# Editing a minibinder against a DUF2808 domain-containing protein

The target is a DUF2808 domain-containing protein from Oscillatoriales.

Target sequence: MWKGSWWAAAAVVWVAVDTAAAVQLADGTVYFTQPPRLLEAVATQTAASAWGSRYYFTIQLPENSGESLQKLAIFQHNGSDTVRFDLAATRANQGNYGAHGSPLTVGAVTQESLPDYAGREKSALVVTFSPPVPPGQTVTIALHPKHNPQYPGVYLFGVTAFPPGDRVHPQFLGFGRLHFYSNDDWPVRFW

Starting binder sequence: DLYEEVSPEDIEYFRKNYGDGTLYRARTIRPILELFERYAEYGYNPVNYYDPEKNVSYLYVLDQ

Folding the sequences together gives this model.
């Protein structure tokens, strides 16, 4: 059984007991009846320490989600170096990565300390859509890192989706996977 | 012991919506997320779903 504050809303709903899910739903808690899906994560530059990379995260909100998408929280789960982002540079577009879909208006973009799926406090980049994204759309978020991490390896970024409302059950979507390489790891020496 | 048997109904739901794959089910979220981390490190993109109505966590790993 996990409990937490209001910013750990997933933990409140996660009281893993008996008939809690049905009761929590009957209490007016808003949730996705079919969850959004994290389709992919892409970095445009993969060299460690590189400047000018963009990290794209593609989220599919199914037609039968039951709710619009109000916010995404993106946090770095692991890695030897912490990526820092230029929040004001954050963009969103309709469609998949590379589809050149119409720009979406991104409302607030903040850096917040939020509990992750295990209740641990993490620094998350929070993108708020205004208005919320309606069911049936695919959106791609472009994050602007100041630079790529210094150390090569696999970096997992957790993504949590929030429906609109005062009392919500957010949905952890899983991890976007980005892989960064050093010059010594580049295959050019093996061609 | 951490993962439960999956019902034919659950298998059909995930197969219909996502295609062929392997379904894991648990009463708590932690085993599902730990398994997700391992698959994600190897380049998979599993579907993670918590059903608050049933209070059950799922992980569906698509065949590559």
């Amino acid at each position: 059984m996990w409990k937490g504050s209001w910013w750990a809303a997933a933990a409140v709903v996660w009281v893993a007991v008996d008939t809690a899910a049905a009761v929590q739903l009957a209490d007016g808690t808003v949730y996705f009846t079919q969850p959004p899906r994290l389709l992919e994560a892409v970095a445009t530059q993969t060299a460690a320490s590189a400047w000018g990379s963009r990290y794209y995260f593609t989220i599919q909100l199914p037609e039968n989600s039951g709710e619009s998408l109000q916010k995404l929280a993106i946090f770095q789960h692991n890695g030897s170096d912490t990526v820092r982002f230029d929040l004001a540079a954050t963009r969103a577009n309709q469609g998949n990565y590379g589809a050149h879909g119409s720009p979406l208006t991104v409302g607030a973009v903040t850096q917040e300390s939020l509990p992750d799926y295990a209740g641990r406090e993490k620094s998350a980049l929070v993108v708020t859509f205004s208005p919320p994204v309606p069911p049936g759309q695919t959106v791609t978020i472009a994050l602007h890192p100041k630079h790529n991490p210094q150390y090569p390896g696999v970096y997992l970024f957790g993504v949590t989706a929030f429906p609109p409302g005062d009392r919500v059950h957010p949905q952890f979507l899983g991890f976007g996977r980005l892989h960064f390489y050093s010059n010594d790891d580049w295959p050019v020496r093996f061609w | 012991d951490l993962y439960e048997e999956v019902s034919p109904e659950d298998i059909e739901y995930f197969r219909k919506n996502y295609g062929d794959g392997t379904l894991y089910r648990a009463r708590t979220i932690r085993p599902i997320l730990e398994l997700f981390e391992r698959y994600a490190e190897y380049g998979y993109n599993p579907v993670n779903y918590y059903d608050p109505e049933k209070n059950v966590s799922y992980l569906y790993v698509l065949d590559q």

Every structure and every effect on binding described here comes from computation rather than experiment.

## Y3F+R30A+N45Q

Binder Y3 and R30 make no lasting target contact, while loop residue N45 hydrogen-bonds to the target backbone at L38 and L39. Predicted binding is reduced, so the starting design remains the incumbent, the best so far. The mutant cannot be placed reliably. Glutamine may be too long for asparagine's hydrogen bonds, though the other edits could contribute.

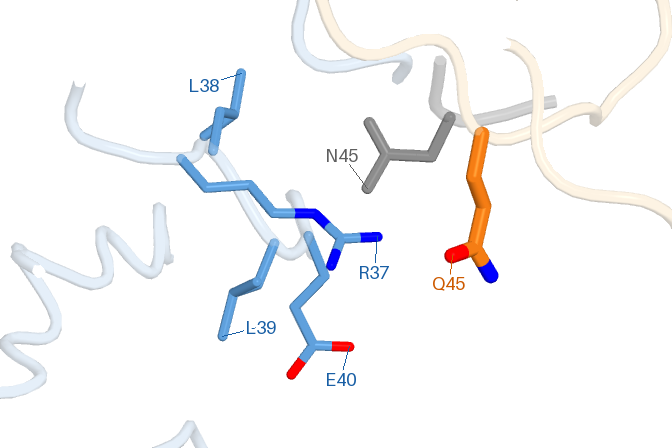
N45Q overlaid on the incumbent's pose, with the old side chain gray, the new one orange and target R37, L38, L39 and E40 blue. Throughout, dashed lines are the polar contacts of just the one model drawn; the description keeps to bonds found in a majority of the models.

## E53W+N55L

Binder loop residue E53 grazes target A21, L25 and Y31; N55, in strand 3, has no regular partner. The pair is expected to hurt and is dropped. No dependable binding geometry emerges, so contacts cannot explain why these more hydrophobic side chains fare worse.

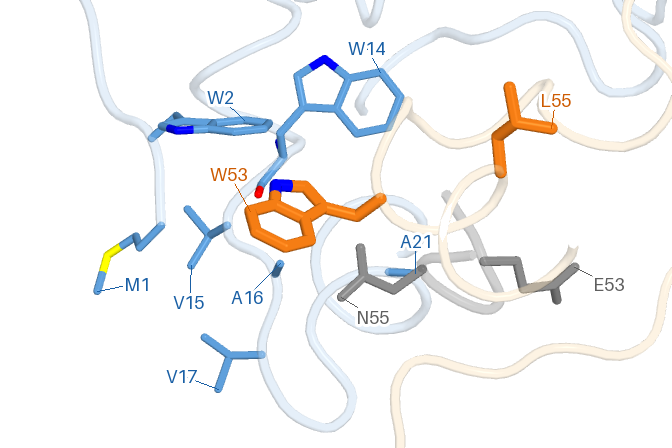
E53W+N55L overlaid on the incumbent's pose, near target W2, W14 and A21.

## I29N+N55G

Neither binder I29, in helix 2, nor N55 consistently touches the target. Predicted binding is essentially unchanged, and the incumbent stays. Both positions may tolerate substitution, although the mutant's placement is uncertain.

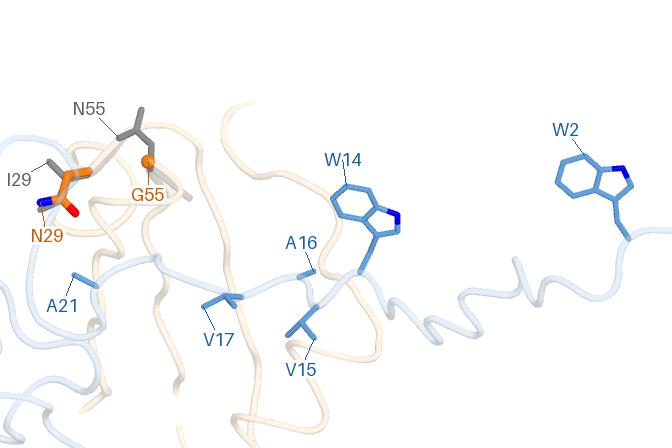
I29N+N55G, shown with target W2, W14 and A21.

## N45H+Y49A+E53K

Binder N45 bonds to the backbone of target L38 and L39, and E53 only brushes the surface. Binder Y49, in strand 2, bonds to target T33's backbone and rests against P35. Predicted affinity decreases, and the edits are discarded. The pose is unresolved, but replacing two residues that grip the target backbone is a plausible cause.

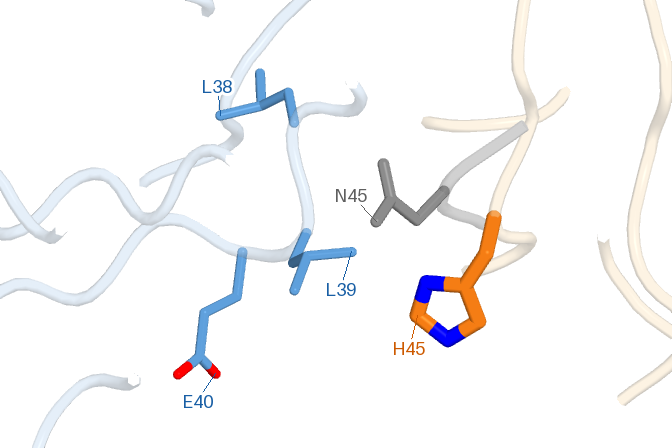
N45H superimposed on the incumbent's pose, beside target L38, L39 and E40.

## Y18L+N48H

Binder Y18, in helix 1, lies against target R37, and binder N48, in strand 2, hydrogen-bonds to target F172's backbone. The mutant is predicted to be harmful and is set aside. Its contacts are uncertain. Leucine may cover the arginine less well than a flat ring, or histidine may fit the backbone site poorly.

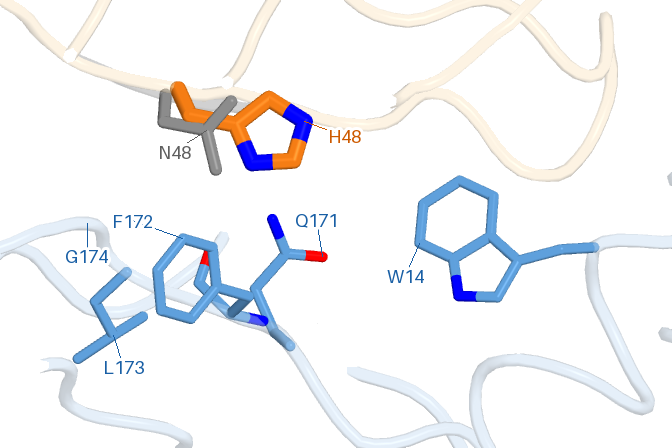
N48H overlaid on the incumbent's pose, near target Q171, F172 and L173.

## E37Q+Y49N+Y50A

Binder E37, in helix 2, hydrogen-bonds to target H77 and Y117 and leans on F175. Binder Y49 meets target T33 and P35, while its neighbor Y50 touches target H169. These edits are expected to hurt and are not kept. No reliable pose results; losing two rings and a charge could weaken several patches at once.

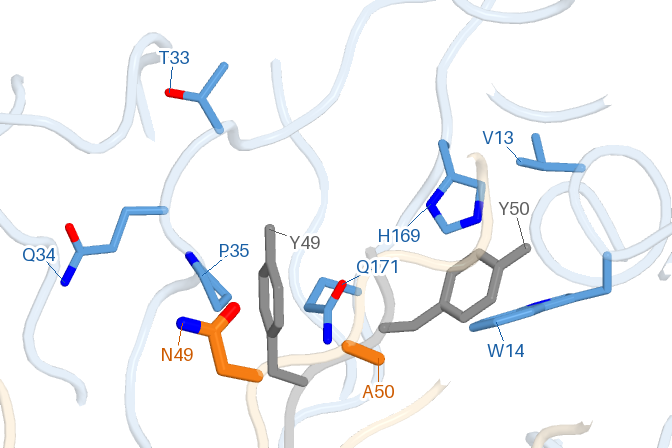
Y49N+Y50A superimposed on the incumbent's pose, with target T33, P35, H169 and Q171.

## L33F+G43A+Y50F

Binder L33, in helix 2, sits against target Y117 and F172. The binder's loop G43 skims target R177, and its Y50 meets target H169. The combination is predicted to be harmless but offers no clear gain, so the incumbent stands.

Binder F33 now touches target Y117 and A118, binder A43 reaches target R177, and binder F50 keeps target H169 while bonding through its own backbone to Q171. Binder E37 gains a salt bridge to target R120. Extra contacts evidently do not guarantee a better prediction.

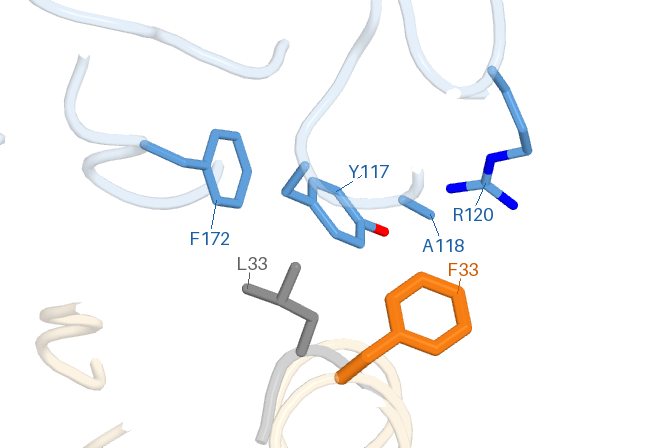
L33F among target Y117, A118, R120 and F172.

## L33Y+Y49Q+Y50F

Binder L33 contacts target Y117 and F172, while binder Y49 and Y50 engage target T33, P35 and H169. Predicted affinity increases greatly, and this mutant becomes the incumbent.

The new side chains keep those partners, and Q49 adds target W2. The binder shifts: its Y18 bonds to target Q34, its F36 reaches target F172, and its N48 trades a bond to target F172 for one to Q171. Binder E37 loses its bond to target Y117. Tyrosine may suit the aromatic patch, and flexible glutamine may let strand 2 settle, but no edit can be credited alone.

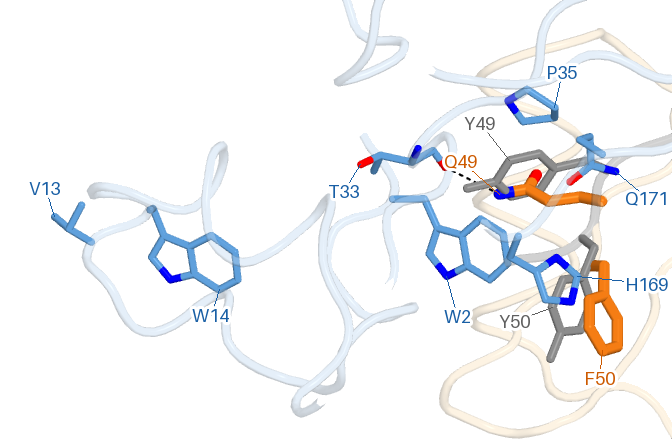
Y49Q+Y50F with target W2, T33, P35, H169 and Q171.

## Y3F+F36M

Binder loop residue Y3 has no stable target contact, whereas F36, in helix 2, lies across target F172 through F175. Predicted binding is improved, and both edits are carried forward. F3 remains unengaged, M36 touches only target F172, and the pose moves again. Pliable methionine may seat the helix better than a rigid ring, though Y3F could also matter.

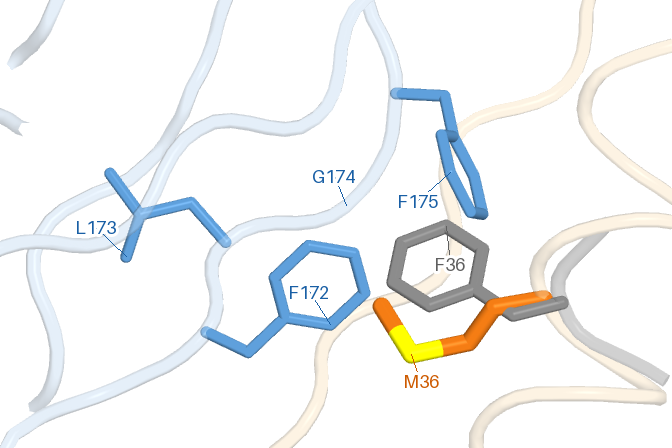
F36M beside target F172, L173, G174 and F175.

## A26S+R30K+N45K

Binder A26, in strand 1, lacks a regular partner. The binder's R30 grazes target A118, and its N45 bonds to target L38's backbone. Predicted affinity decreases sharply, and the incumbent is retained. The mutant has no trustworthy placement. Glutamine, histidine and lysine at binder position 45 all accompany losses, suggesting that the short amide matters, although none is tested alone.

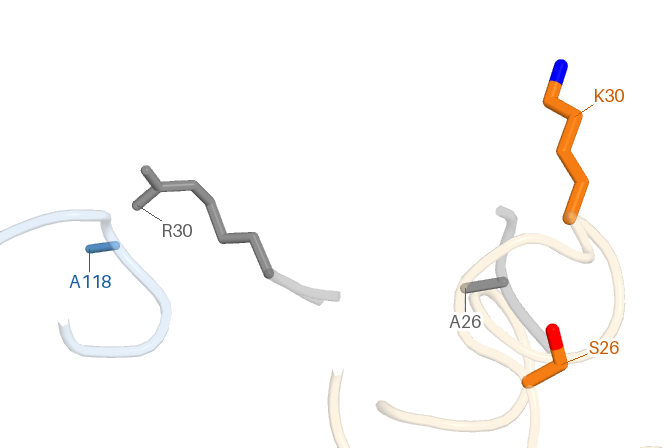
R30K+A26S overlaid on the incumbent's pose, with target A118.

## Y18F+Q49L

Binder Y18 and Q49 both hydrogen-bond to target Q34. The tyrosine also contacts target R37, and the glutamine bonds to target T33's backbone and touches P35. The pair is predicted to be harmful and is rejected. F18 merely brushes target Q34, and L49 retains only target P35. Removing the hydroxyl and amide eliminates their hydrogen bonds, probably explaining the loss at this polar patch.

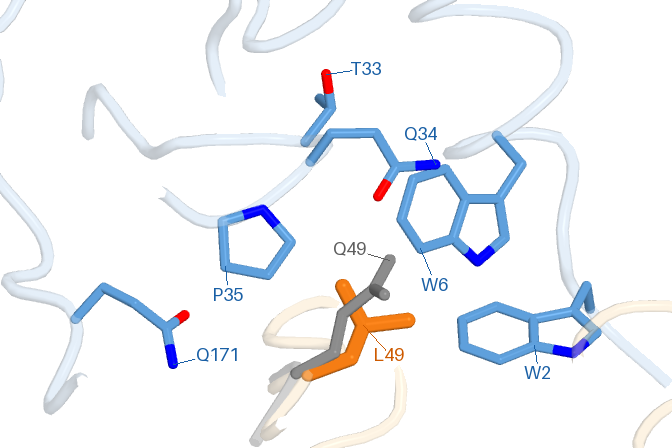
Q49L near target T33, Q34 and P35.

## I32T+Y42E

Binder I32 and Y42, both in helix 2, make no persistent target contact. The edits are predicted to be helpful and join the incumbent. T32 remains unengaged, and E42 only skims target R177. Elsewhere, binder M36 gains target G174, binder N48 regains its bond to target F172's backbone, and target Q171 loses a bond from binder N48 but gains one from F50's backbone. Charge attraction to the arginine or subtle reseating may contribute; direct contacts explain little.

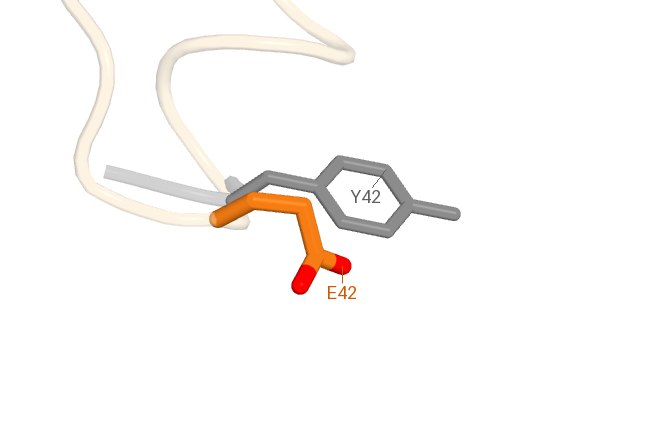
Y42E, with no target residue near enough to draw.

## P31A+S57T

Binder P31, in helix 2, and S57, in strand 3, have no consistent target partners. Predicted binding is reduced, so neither edit stays. The replacements are also unengaged, yet the binder loses its E37 bond to target Y117, its F50 bond to target Q171 and its P52 contact with target H169. The effect is presumably indirect, through the binder's shape.

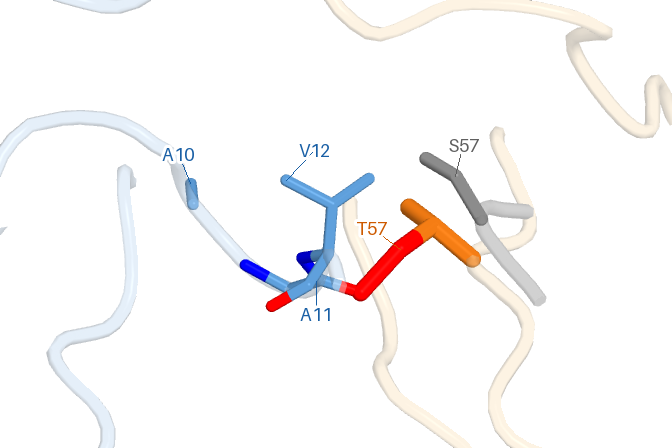
S57T near target A10, A11 and V12, with the incumbent overlaid on the mutant's pose.

## N17Y+A40Y

Binder N17, in helix 1, lightly touches target Q34 and N64; binder A40, in helix 2, nestles against target L156 and F175. The mutant is expected to hurt badly and is discarded. Y17 stays peripheral, while Y40 adds target G174 and hydrogen bonds to F175 and R177. However, binder I29, M36 and E37 lose interactions with target Y117, G174 and H77, respectively. The bulky ring at position 40 may lever the helix out of place.

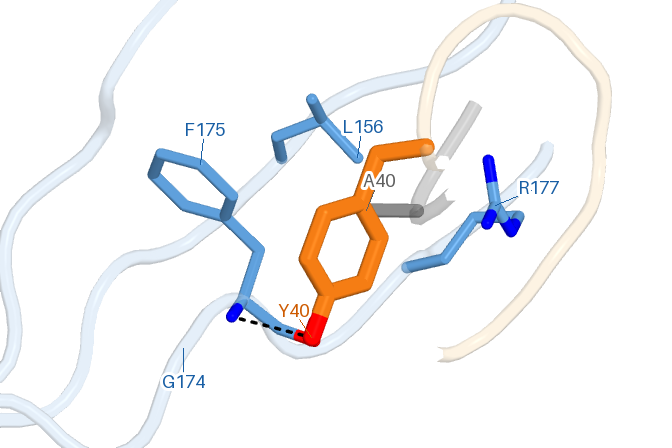
A40Y with target L156, G174, F175 and R177.

## E34Q+E37P+P52M

Binder E34 grazes target Y117, and binder E37 bonds to target H77 and Y117. The binder's loop P52 rests on target L25, Y31 and H169. Predicted binding is greatly reduced, leaving the incumbent in place. The new contacts cannot be trusted. Proline removes the carboxylate and may distort helix 2, though the accompanying edits could share responsibility.

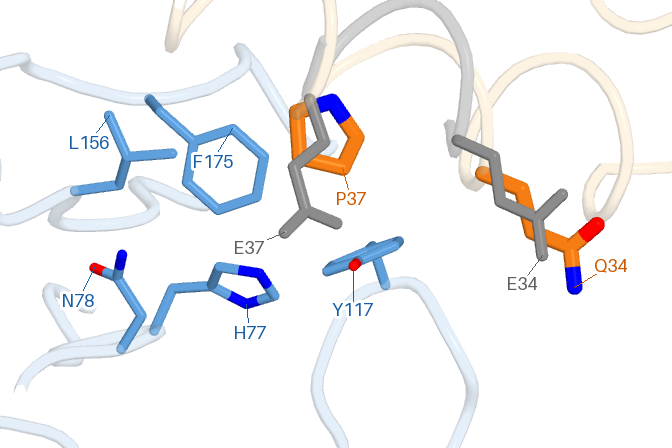
E37P+E34Q with target H77, N78, Y117, L156 and F175.

## The best design and what the target wants

The best design carries Y3F+I32T+L33Y+F36M+Y42E+Y49Q+Y50F. Its predicted binding is greatly improved over the start, and its interface is modelled with confidence.

Final binder sequence: DLFEEVSPEDIEYFRKNYGDGTLYRARTIRPTYELMERYAEEGYNPVNQFDPEKNVSYLYVLDQ

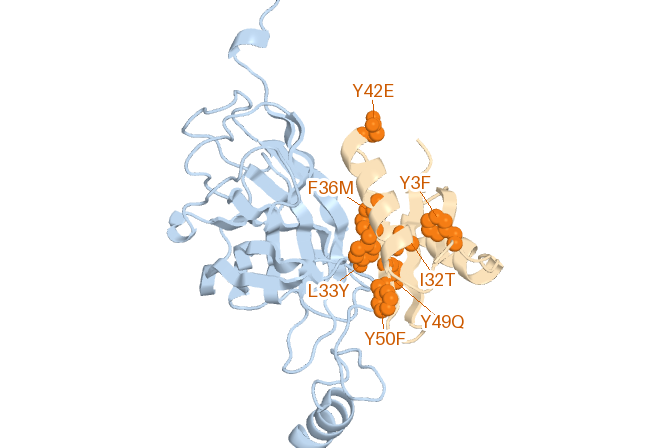
The whole final complex, with the target pale blue, the binder pale orange and side chains that differ from the start as orange spheres.

Because the edits come in groups, preferences at single positions are inferences. Along binder helix 2, the predictions favor tyrosine at 33 against target Y117 and F172, and a flexible hydrophobic residue at 36 over target F172 and G174. They also favor glutamate at 37 for target H77 and Y117, and a small side chain at 40 beside target L156 and F175.

Elsewhere, they favor well-placed hydrogen bonds: binder Y18 to target Q34, short amides at binder 45 and 48 to the target backbone, and binder Q49 to target T33's backbone. The rings of binder F50 and P52 cover the patch formed by target H169, L25 and Y31.

The predictions argue against bulk at binder position 40, proline at 37, larger residues at 45, and stripping the polar groups from 18 and 49. They also favor keeping binder P31 and S57, which may support the interface without touching the target.